The starting design was a 121-residue nanobody that found no settled position on its target, a bacterial XRE family transcriptional regulator. All structures and changes in binding described here were computed rather than measured.

The target sequence: MMDLIDIHLGRRLRRRRRILGLTQQQLAGACGVRFQQIQKYECAANRMSAARLWQLAEVLEVPVSYFYEGLGQDSNADKEPEPPEPYQGKETKDLIQAFYSLSERPRQRLLDLAKSLNETDSDVVGHAFP

The starting nanobody: EVQLVESGGGTVQPGGSLRLSCEVSGTLDGISFLGWDRQAPGKQRELVATIDMDGNAQYADSVKGRFAISRDKDKNTVYLEMNNLKPEDTAVYYCDVEQLIPSSGTFRESWGQGTQVTVSS

The two are predicted to dock like this:
Amino acid sequence: MMDLIDIHLGRRLRRRRRILGLTQQQLAGACGVRFQQIQKYECAANRMSAARLWQLAEVLEVPVSYFYEGLGQDSNADKEPEPPEPYQGKETKDLIQAFYSLSERPRQRLLDLAKSLNETDSDVVGHAFP
Amino acid sequence: EVQLVESGGGTVQPGGSLRLSCEVSGTLDGISFLGWDRQAPGKQRELVATIDMDGNAQYADSVKGRFAISRDKDKNTVYLEMNNLKPEDTAVYYCDVEQLIPSSGTFRESWGQGTQVTVSS
């Protein structure tokens, strides 16, 4: 019943605690909790609230964002294969950058133009995600 | 069961450099991080560097800026580049693998036999 995000957060917590040389008891004392609570956070048996994450970040001398680093970067793993998807190449990145450089009204017009060029019956088919 | 084989230790002068290697094999499920510990005579073992499966590294303050950990995914090998070595870096260095065991909610660490690093003037 462990959430993959909770597992990631727990691993980040344990790693930072250990690199600082703190025991679970020492960290728990700094946060005003029992050490079993730290143990359960680290193995994702208990979820950390936003308030707890803030407190832990302060004690561990990291920004709260530290706990989330690495989420969404697992693309170098064996997930959706790095497809020869044309939607992930340099051309796609350039197009997206240019698109969001425009004001909202021109963006709408560009979208409308792209639909009309795809012609006649190009529905909603944006597959920018492999 | 995880198997860890360290190499690369030796004796160097202060200011010198060494590169440690660790080949990791066996049952690698649930790895939390890979890393290096060290233990000097009469002292507690300390974790000095870690790297996660995404390549993000962390270091103990005592070695930050001098040590660099890296990983070769193709060979399941972890490296520790040690630069500007000091006499206080003298220790046995152990490759360290930590795994989360979901069924018990506990962590398990595995270490190799260690490799000696000696920094003497």

Residues are numbered sequentially along each chain, not by an antibody scheme.

Grafting D52→W in CDR2 and F107→D in CDR3 onto the starting nanobody loosened its predicted grip on the target. One swap traded an acid for an aromatic ring and the other did the reverse. Neither nanobody could be placed reliably, so contacts offered no explanation, and the starting design remained the current lead.

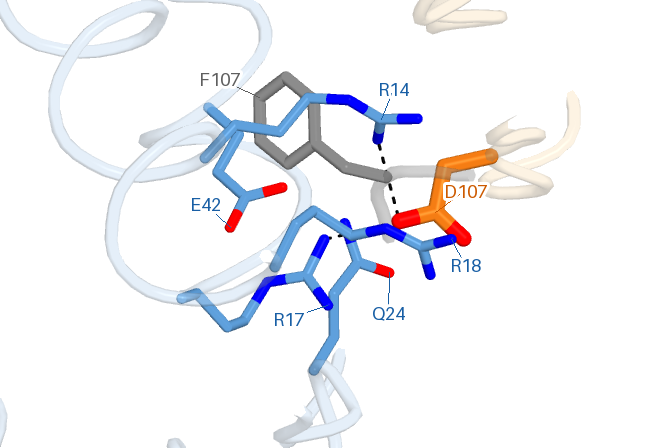
F107→D near target R14, R17, R18, Q24 and E42, with the old binder laid onto the new pose, the old side chain gray, the new one orange and target residues blue. These views use one predicted model apiece and draw its polar contacts as dashes; the text goes by what most predictions agree on, which may be fewer bonds.

Following A57→G in CDR2 and L100→I in CDR3, the target was predicted to be bound worse than by the current lead. Glycine frees the backbone and isoleucine brings a branch closer to it, but with the complex still undefined, neither effect could be tied to the loss.

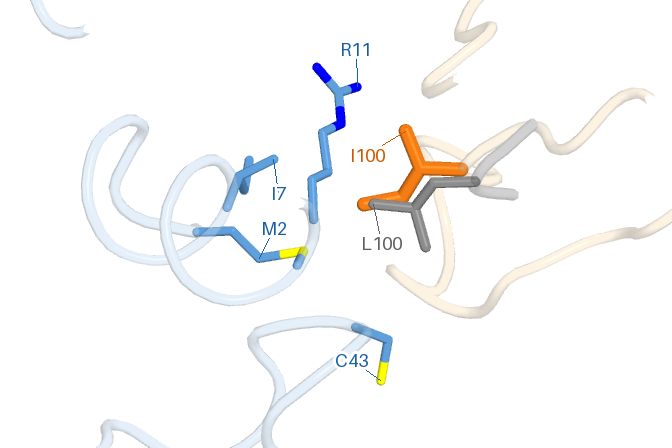
L100→I, with target M2, I7, R11 and C43.

The F107→Y design was set against the current lead, and its computed binding was superior. The nanobody now took up a definite position, with Y107 lying against target R11, R14, E42 and C43 and hydrogen-bonding to the backbone of E42. Tyrosine adds only a hydroxyl to phenylalanine, so that bond plausibly anchored a ring already suited to the long arginine side chains. This design became the current lead.

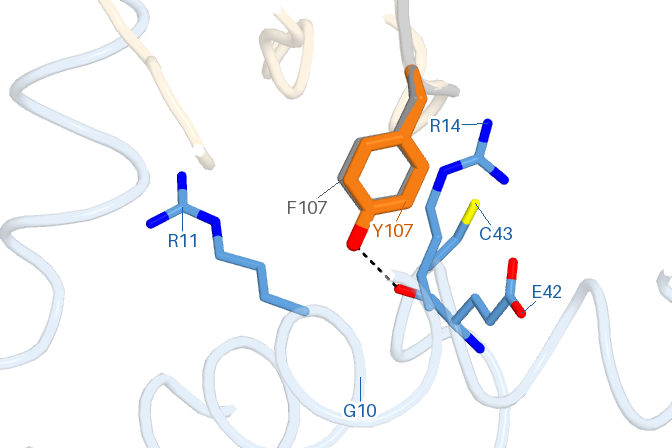
F107→Y among target G10, R11, R14, E42 and C43, with the old binder laid onto the new pose.

For the D52→K design, the modelled interface bound far worse. Binder D52 had formed salt bridges with target R12 and R15 and rested against the latter, whereas the lysine version had no dependable placement. A positive charge there was probably repelled by the arginines that the acid had paired with.

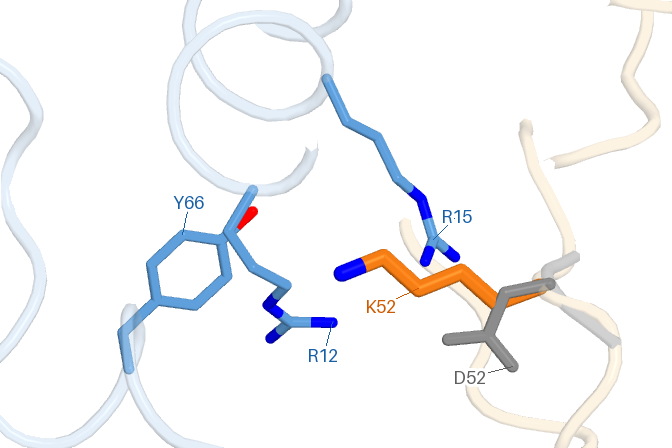
D52→K beside target R12, R15 and Y66, with the variant laid onto the earlier pose.

In the presence of Y59→K in CDR2 and P102→A in CDR3, predicted binding appeared essentially unaffected. Binder residue 59 only grazed target I19, as either tyrosine or lysine, and alanine gave up the proline's faint contact with target M2. Both positions seemed peripheral, and the swaps were not kept.

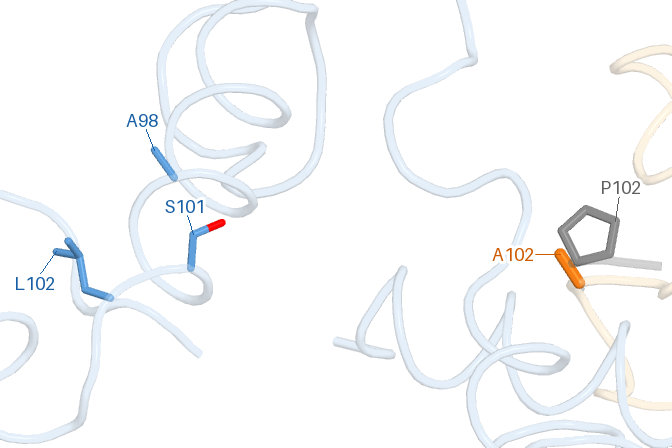
P102→A, with target A98, S101 and L102.

Relative to the current lead, F33→E in CDR1 made the nanobody a far poorer predicted binder. F33 had lain against target R15, and with glutamate the complex lost its definition. An acid might seem a natural partner for arginine, but this spot apparently needed the broad surface of a ring, and binder D52 already offered R15 a countercharge.

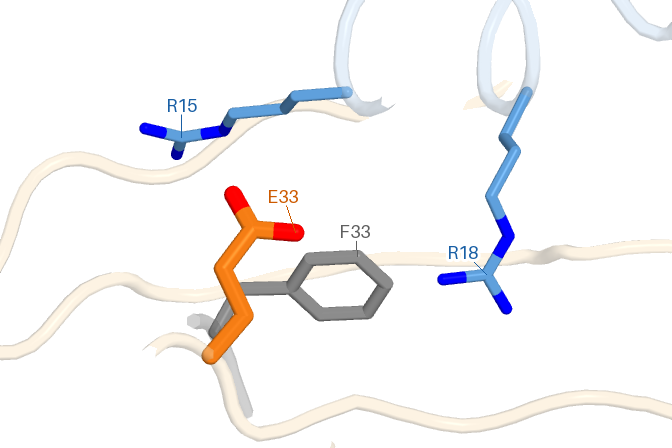
F33→E, with target R15 and R18.

Grafting Y107→F and E109→D onto the current lead's CDR3 weakened its modelled hold on the target. The first swap removed the hydroxyl from the residue bonded to target E42, and the second shortened an acid that had paired with target R18. No reliable arrangement emerged. The earlier comparison of phenylalanine with tyrosine suggested that the reversion contributed, but the part played by D109 was unresolved.

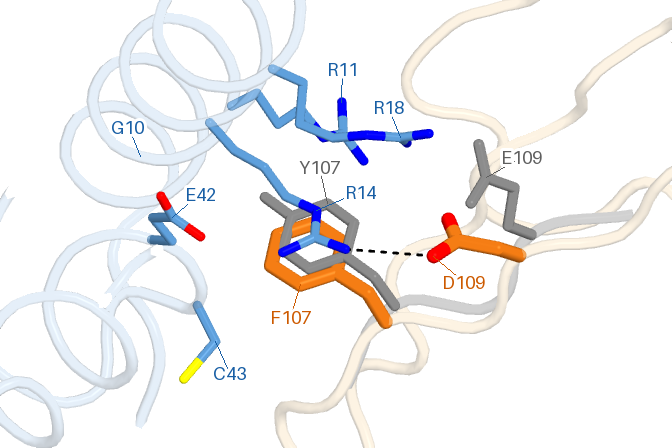
Y107→F and E109→D, with target G10, R11, R14, R18, E42 and C43.

After M53→Y in CDR2, the target was expected to be bound far worse than by the current lead. M53 had made no persistent contact with the target, and the tyrosine design could not be placed with confidence, so the contacts did not explain the drop.

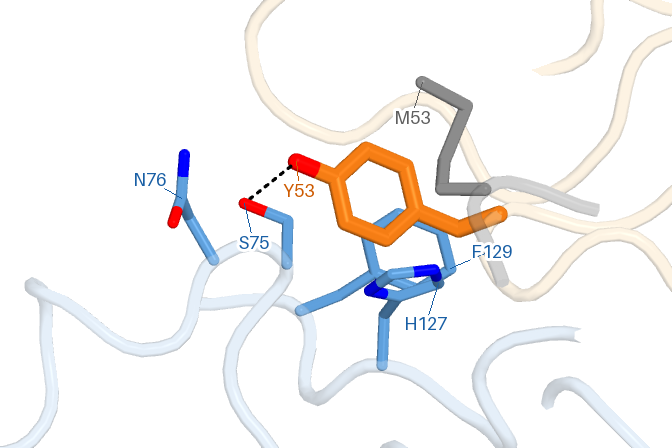
M53→Y, with target S75, N76, H127 and F129.

When the design carrying G105→M and Y107→K in CDR3 was set against the current lead, its computed binding was far inferior. G105 had just brushed target C43, beside the patch occupied by Y107, and the new design had no clear position. Lysine would replace the ring with a positive charge near target R11 and R14, while methionine would add bulk to the loop. Either could have contributed.

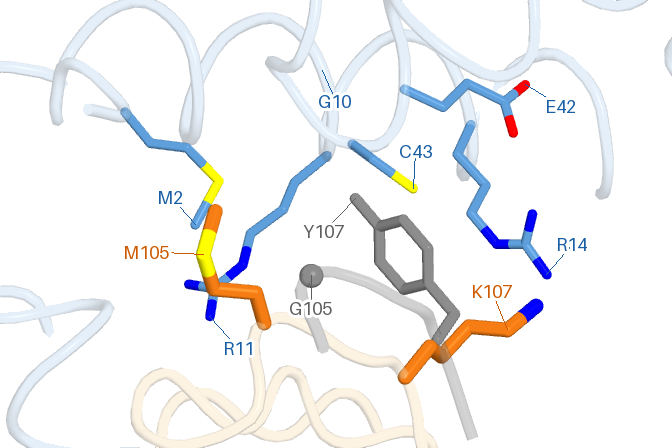
Y107→K and G105→M near target M2, G10, R11, R14, E42 and C43, with the variant laid onto the earlier pose.

With D54→L in CDR2, the interface was predicted to bind worse. D54 had made only glancing contacts with target G70, Q73, D74 and A77, and leucine left the docking uncertain. A greasy side chain may have suited this largely polar edge poorly, though such light contacts were thin evidence.

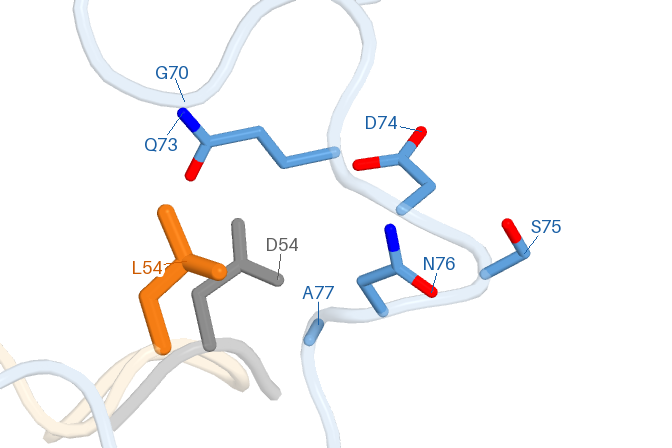
D54→L, with target G70 and Q73 through A77.

In the presence of T50→W in CDR2, modelled binding appeared greatly diminished. The small threonine had hydrogen-bonded to target R15, and the tryptophan design found no consistent fit. The indole probably both cost that bond and crowded an arginine already surrounded by binder F33 and D52.

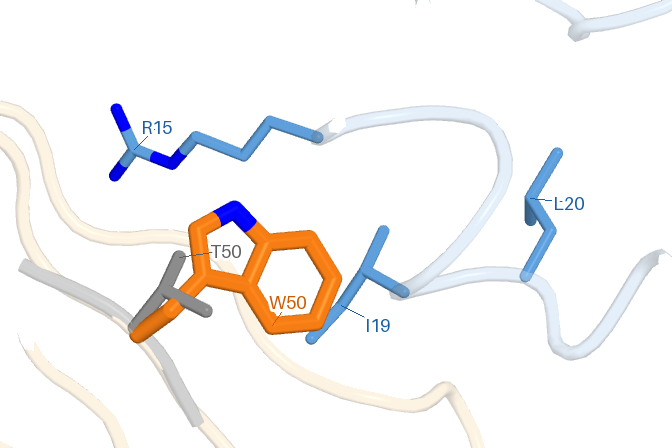
T50→W beside target R15, I19 and L20, with the variant laid onto the earlier pose.

Relative to the current lead, Q58→E in CDR2 made the nanobody a better predicted binder. Q58 had rested against target R15 and Y66 and hydrogen-bonded to Y66. Glutamate, almost identical in shape, kept all of this and added a salt bridge to R15, the likely source of the gain. The swap joined F107→Y in the current lead.

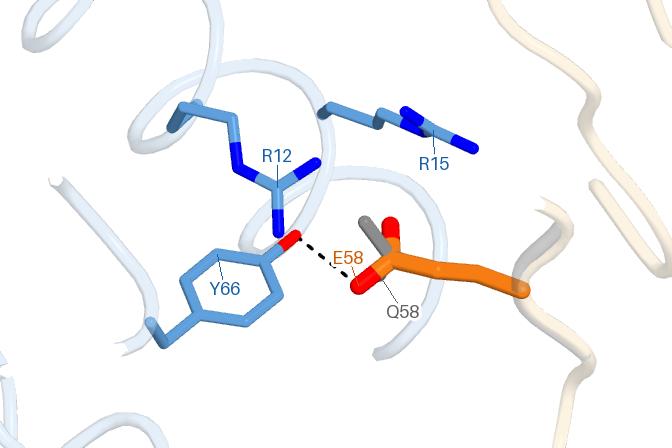
Q58→E beside target R12, R15 and Y66, with the old binder laid onto the new pose.

Grafting D29→N onto that lead loosened its computed grip. This CDR1 position had no lasting contact with the target in either form. Binder T50 newly settled against target R15, which did not account for a loss. Removing a negative charge may have weakened long-range attraction to the arginines, but that was only a guess.

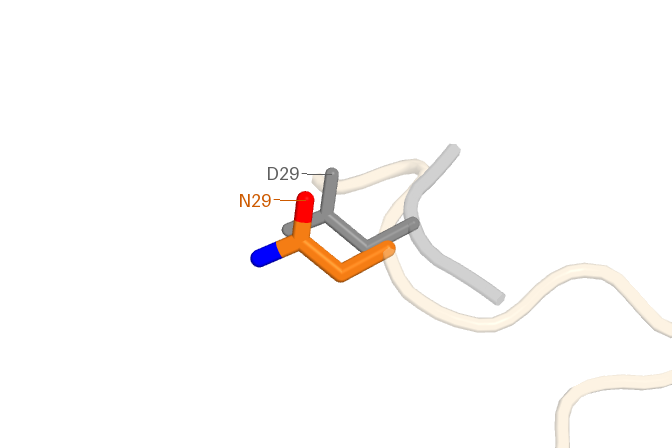
D29→N, with no target residue close enough to be drawn.

Following T50→S and Y107→N, the target was predicted to be bound far worse than by the current lead. Serine kept the hydrogen bond to target R15 and also nestled against it. Asparagine still touched target R14 but lost the tyrosine's contacts with E42 and C43, including the backbone bond. A new salt bridge from binder D37 to target R18 and a contact between binder E58 and target I19 did not compensate. The lost contacts pointed toward position 107, although the swaps were not tested separately.

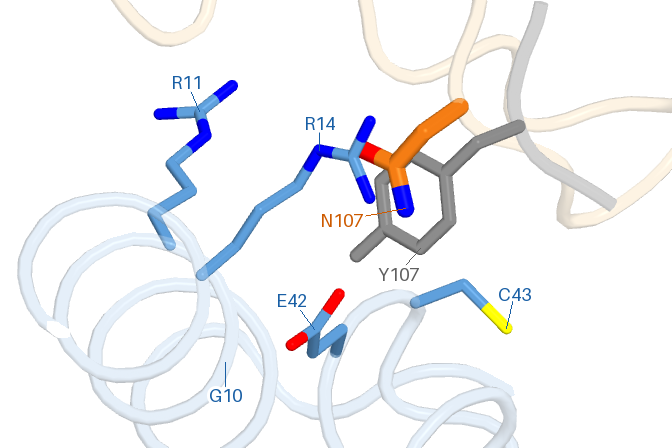
Y107→N, with target G10, R11, R14, E42 and C43.

The design with D96→E and E109→Q in CDR3 was compared with the current lead, and its modelled binding was far superior. Both original acids had formed salt bridges with target R18. The longer E96 kept its bridge, while Q109 lay along R18 and hydrogen-bonded to target R14. Elsewhere, binder D37 gained a salt bridge to target R18, binder E58 gained one to target R12, and Y107 picked up contact with target R11. Redistributing the charge around R18 may have let the whole face seat better, but neither swap could be credited alone. Both were carried into the current lead.

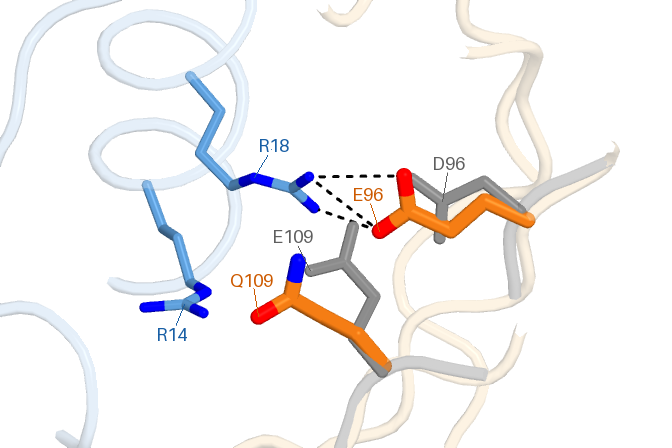
E109→Q and D96→E, with target R14 and R18.

For the design with G105→R and Q109→D, the computed interface bound about the same. R105 leaned on target M2, where glycine had only skimmed target C43. D109 exchanged glutamine's hydrogen bond and packing for salt bridges with target R14 and R18. The extra ion pairs brought no evident net gain, though the swaps might have offset each other, and neither was kept.

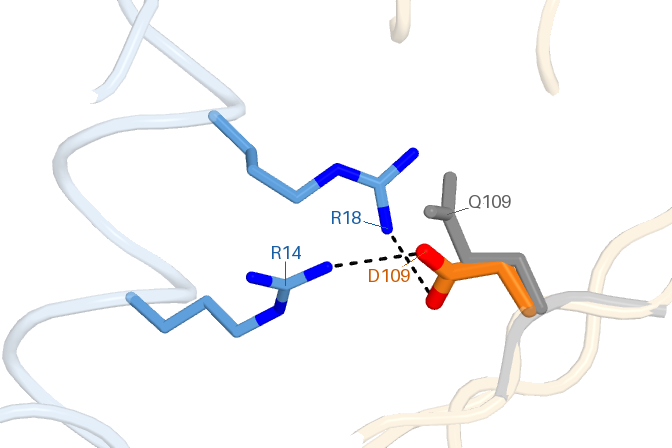
Q109→D, with target R14 and R18.

In the presence of E58→Y and Y107→D, predicted binding appeared sharply diminished. E58 had bridged target R12 and R15 and bonded to Y66, while Y107 had covered target R11, R14, E42 and C43. With acid and ring exchanged, the nanobody had no reliable placement. Its composition was unchanged, which suggested that where each group sat mattered greatly.

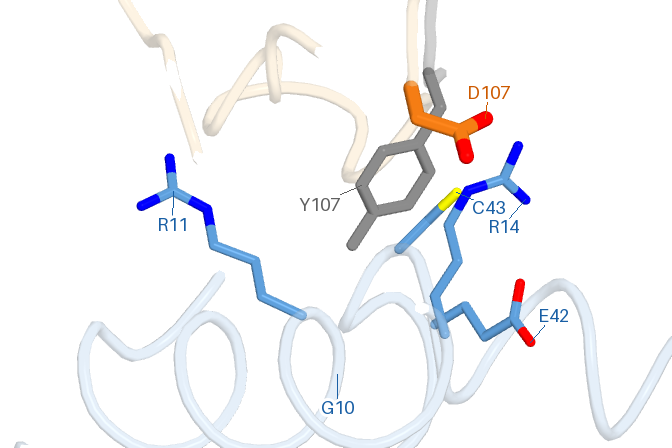
Y107→D near target G10, R11, R14, E42 and C43, with the variant laid onto the earlier pose.

The best design overall carried Q58→E, D96→E, F107→Y and E109→Q. It had a confidently modelled interface and was predicted to bind far better than the starting nanobody.

Its sequence: EVQLVESGGGTVQPGGSLRLSCEVSGTLDGISFLGWDRQAPGKQRELVATIDMDGNAEYADSVKGRFAISRDKDKNTVYLEMNNLKPEDTAVYYCEVEQLIPSSGTYRQSWGQGTQVTVSS

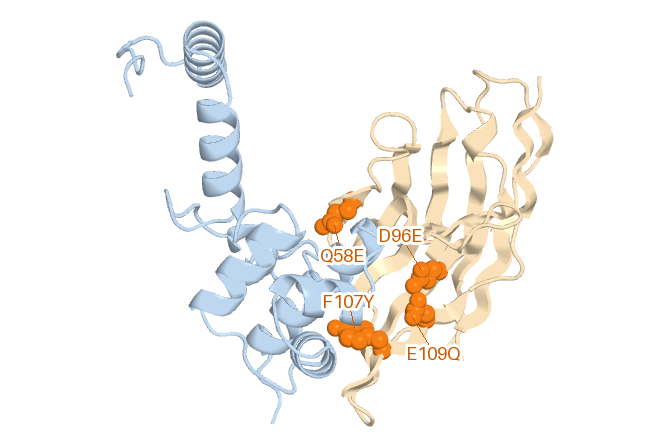
The whole final complex, with the target pale blue, the binder pale orange and the side chains that differ from the start as orange spheres.

The predictions favored a binder that met the target's helical run of arginines, R11, R12, R14, R15 and R18, with well-placed acids and aromatic rings. Around target R15, that meant binder acids at 52 and 58, with E58 also reaching target R12 and Y66, along with a ring at 33, a small hydroxyl side chain at 50 and a backbone hydrogen bond from N56. Target R18 was paired with binder D37, E96 and E98, and E98 also bridged to target R14. Framework L47 supplied nonpolar contact with target R18 and I19, and binder S32 rested on target R11. Position 107 favored tyrosine, which could both lie against the arginines and bond to the backbone of target E42. Position 109 was served by glutamine, with aspartate doing about as well alongside R105.

The predictions disfavored a positive charge at binder position 52, bulk at 50, an acid in place of F33, and every design that gave up Y107. They also warned against treating residues with little or no contact as free to change: the paired swaps at 59 and 102 were tolerated, but those at 29, 53 and 54 all cost predicted binding.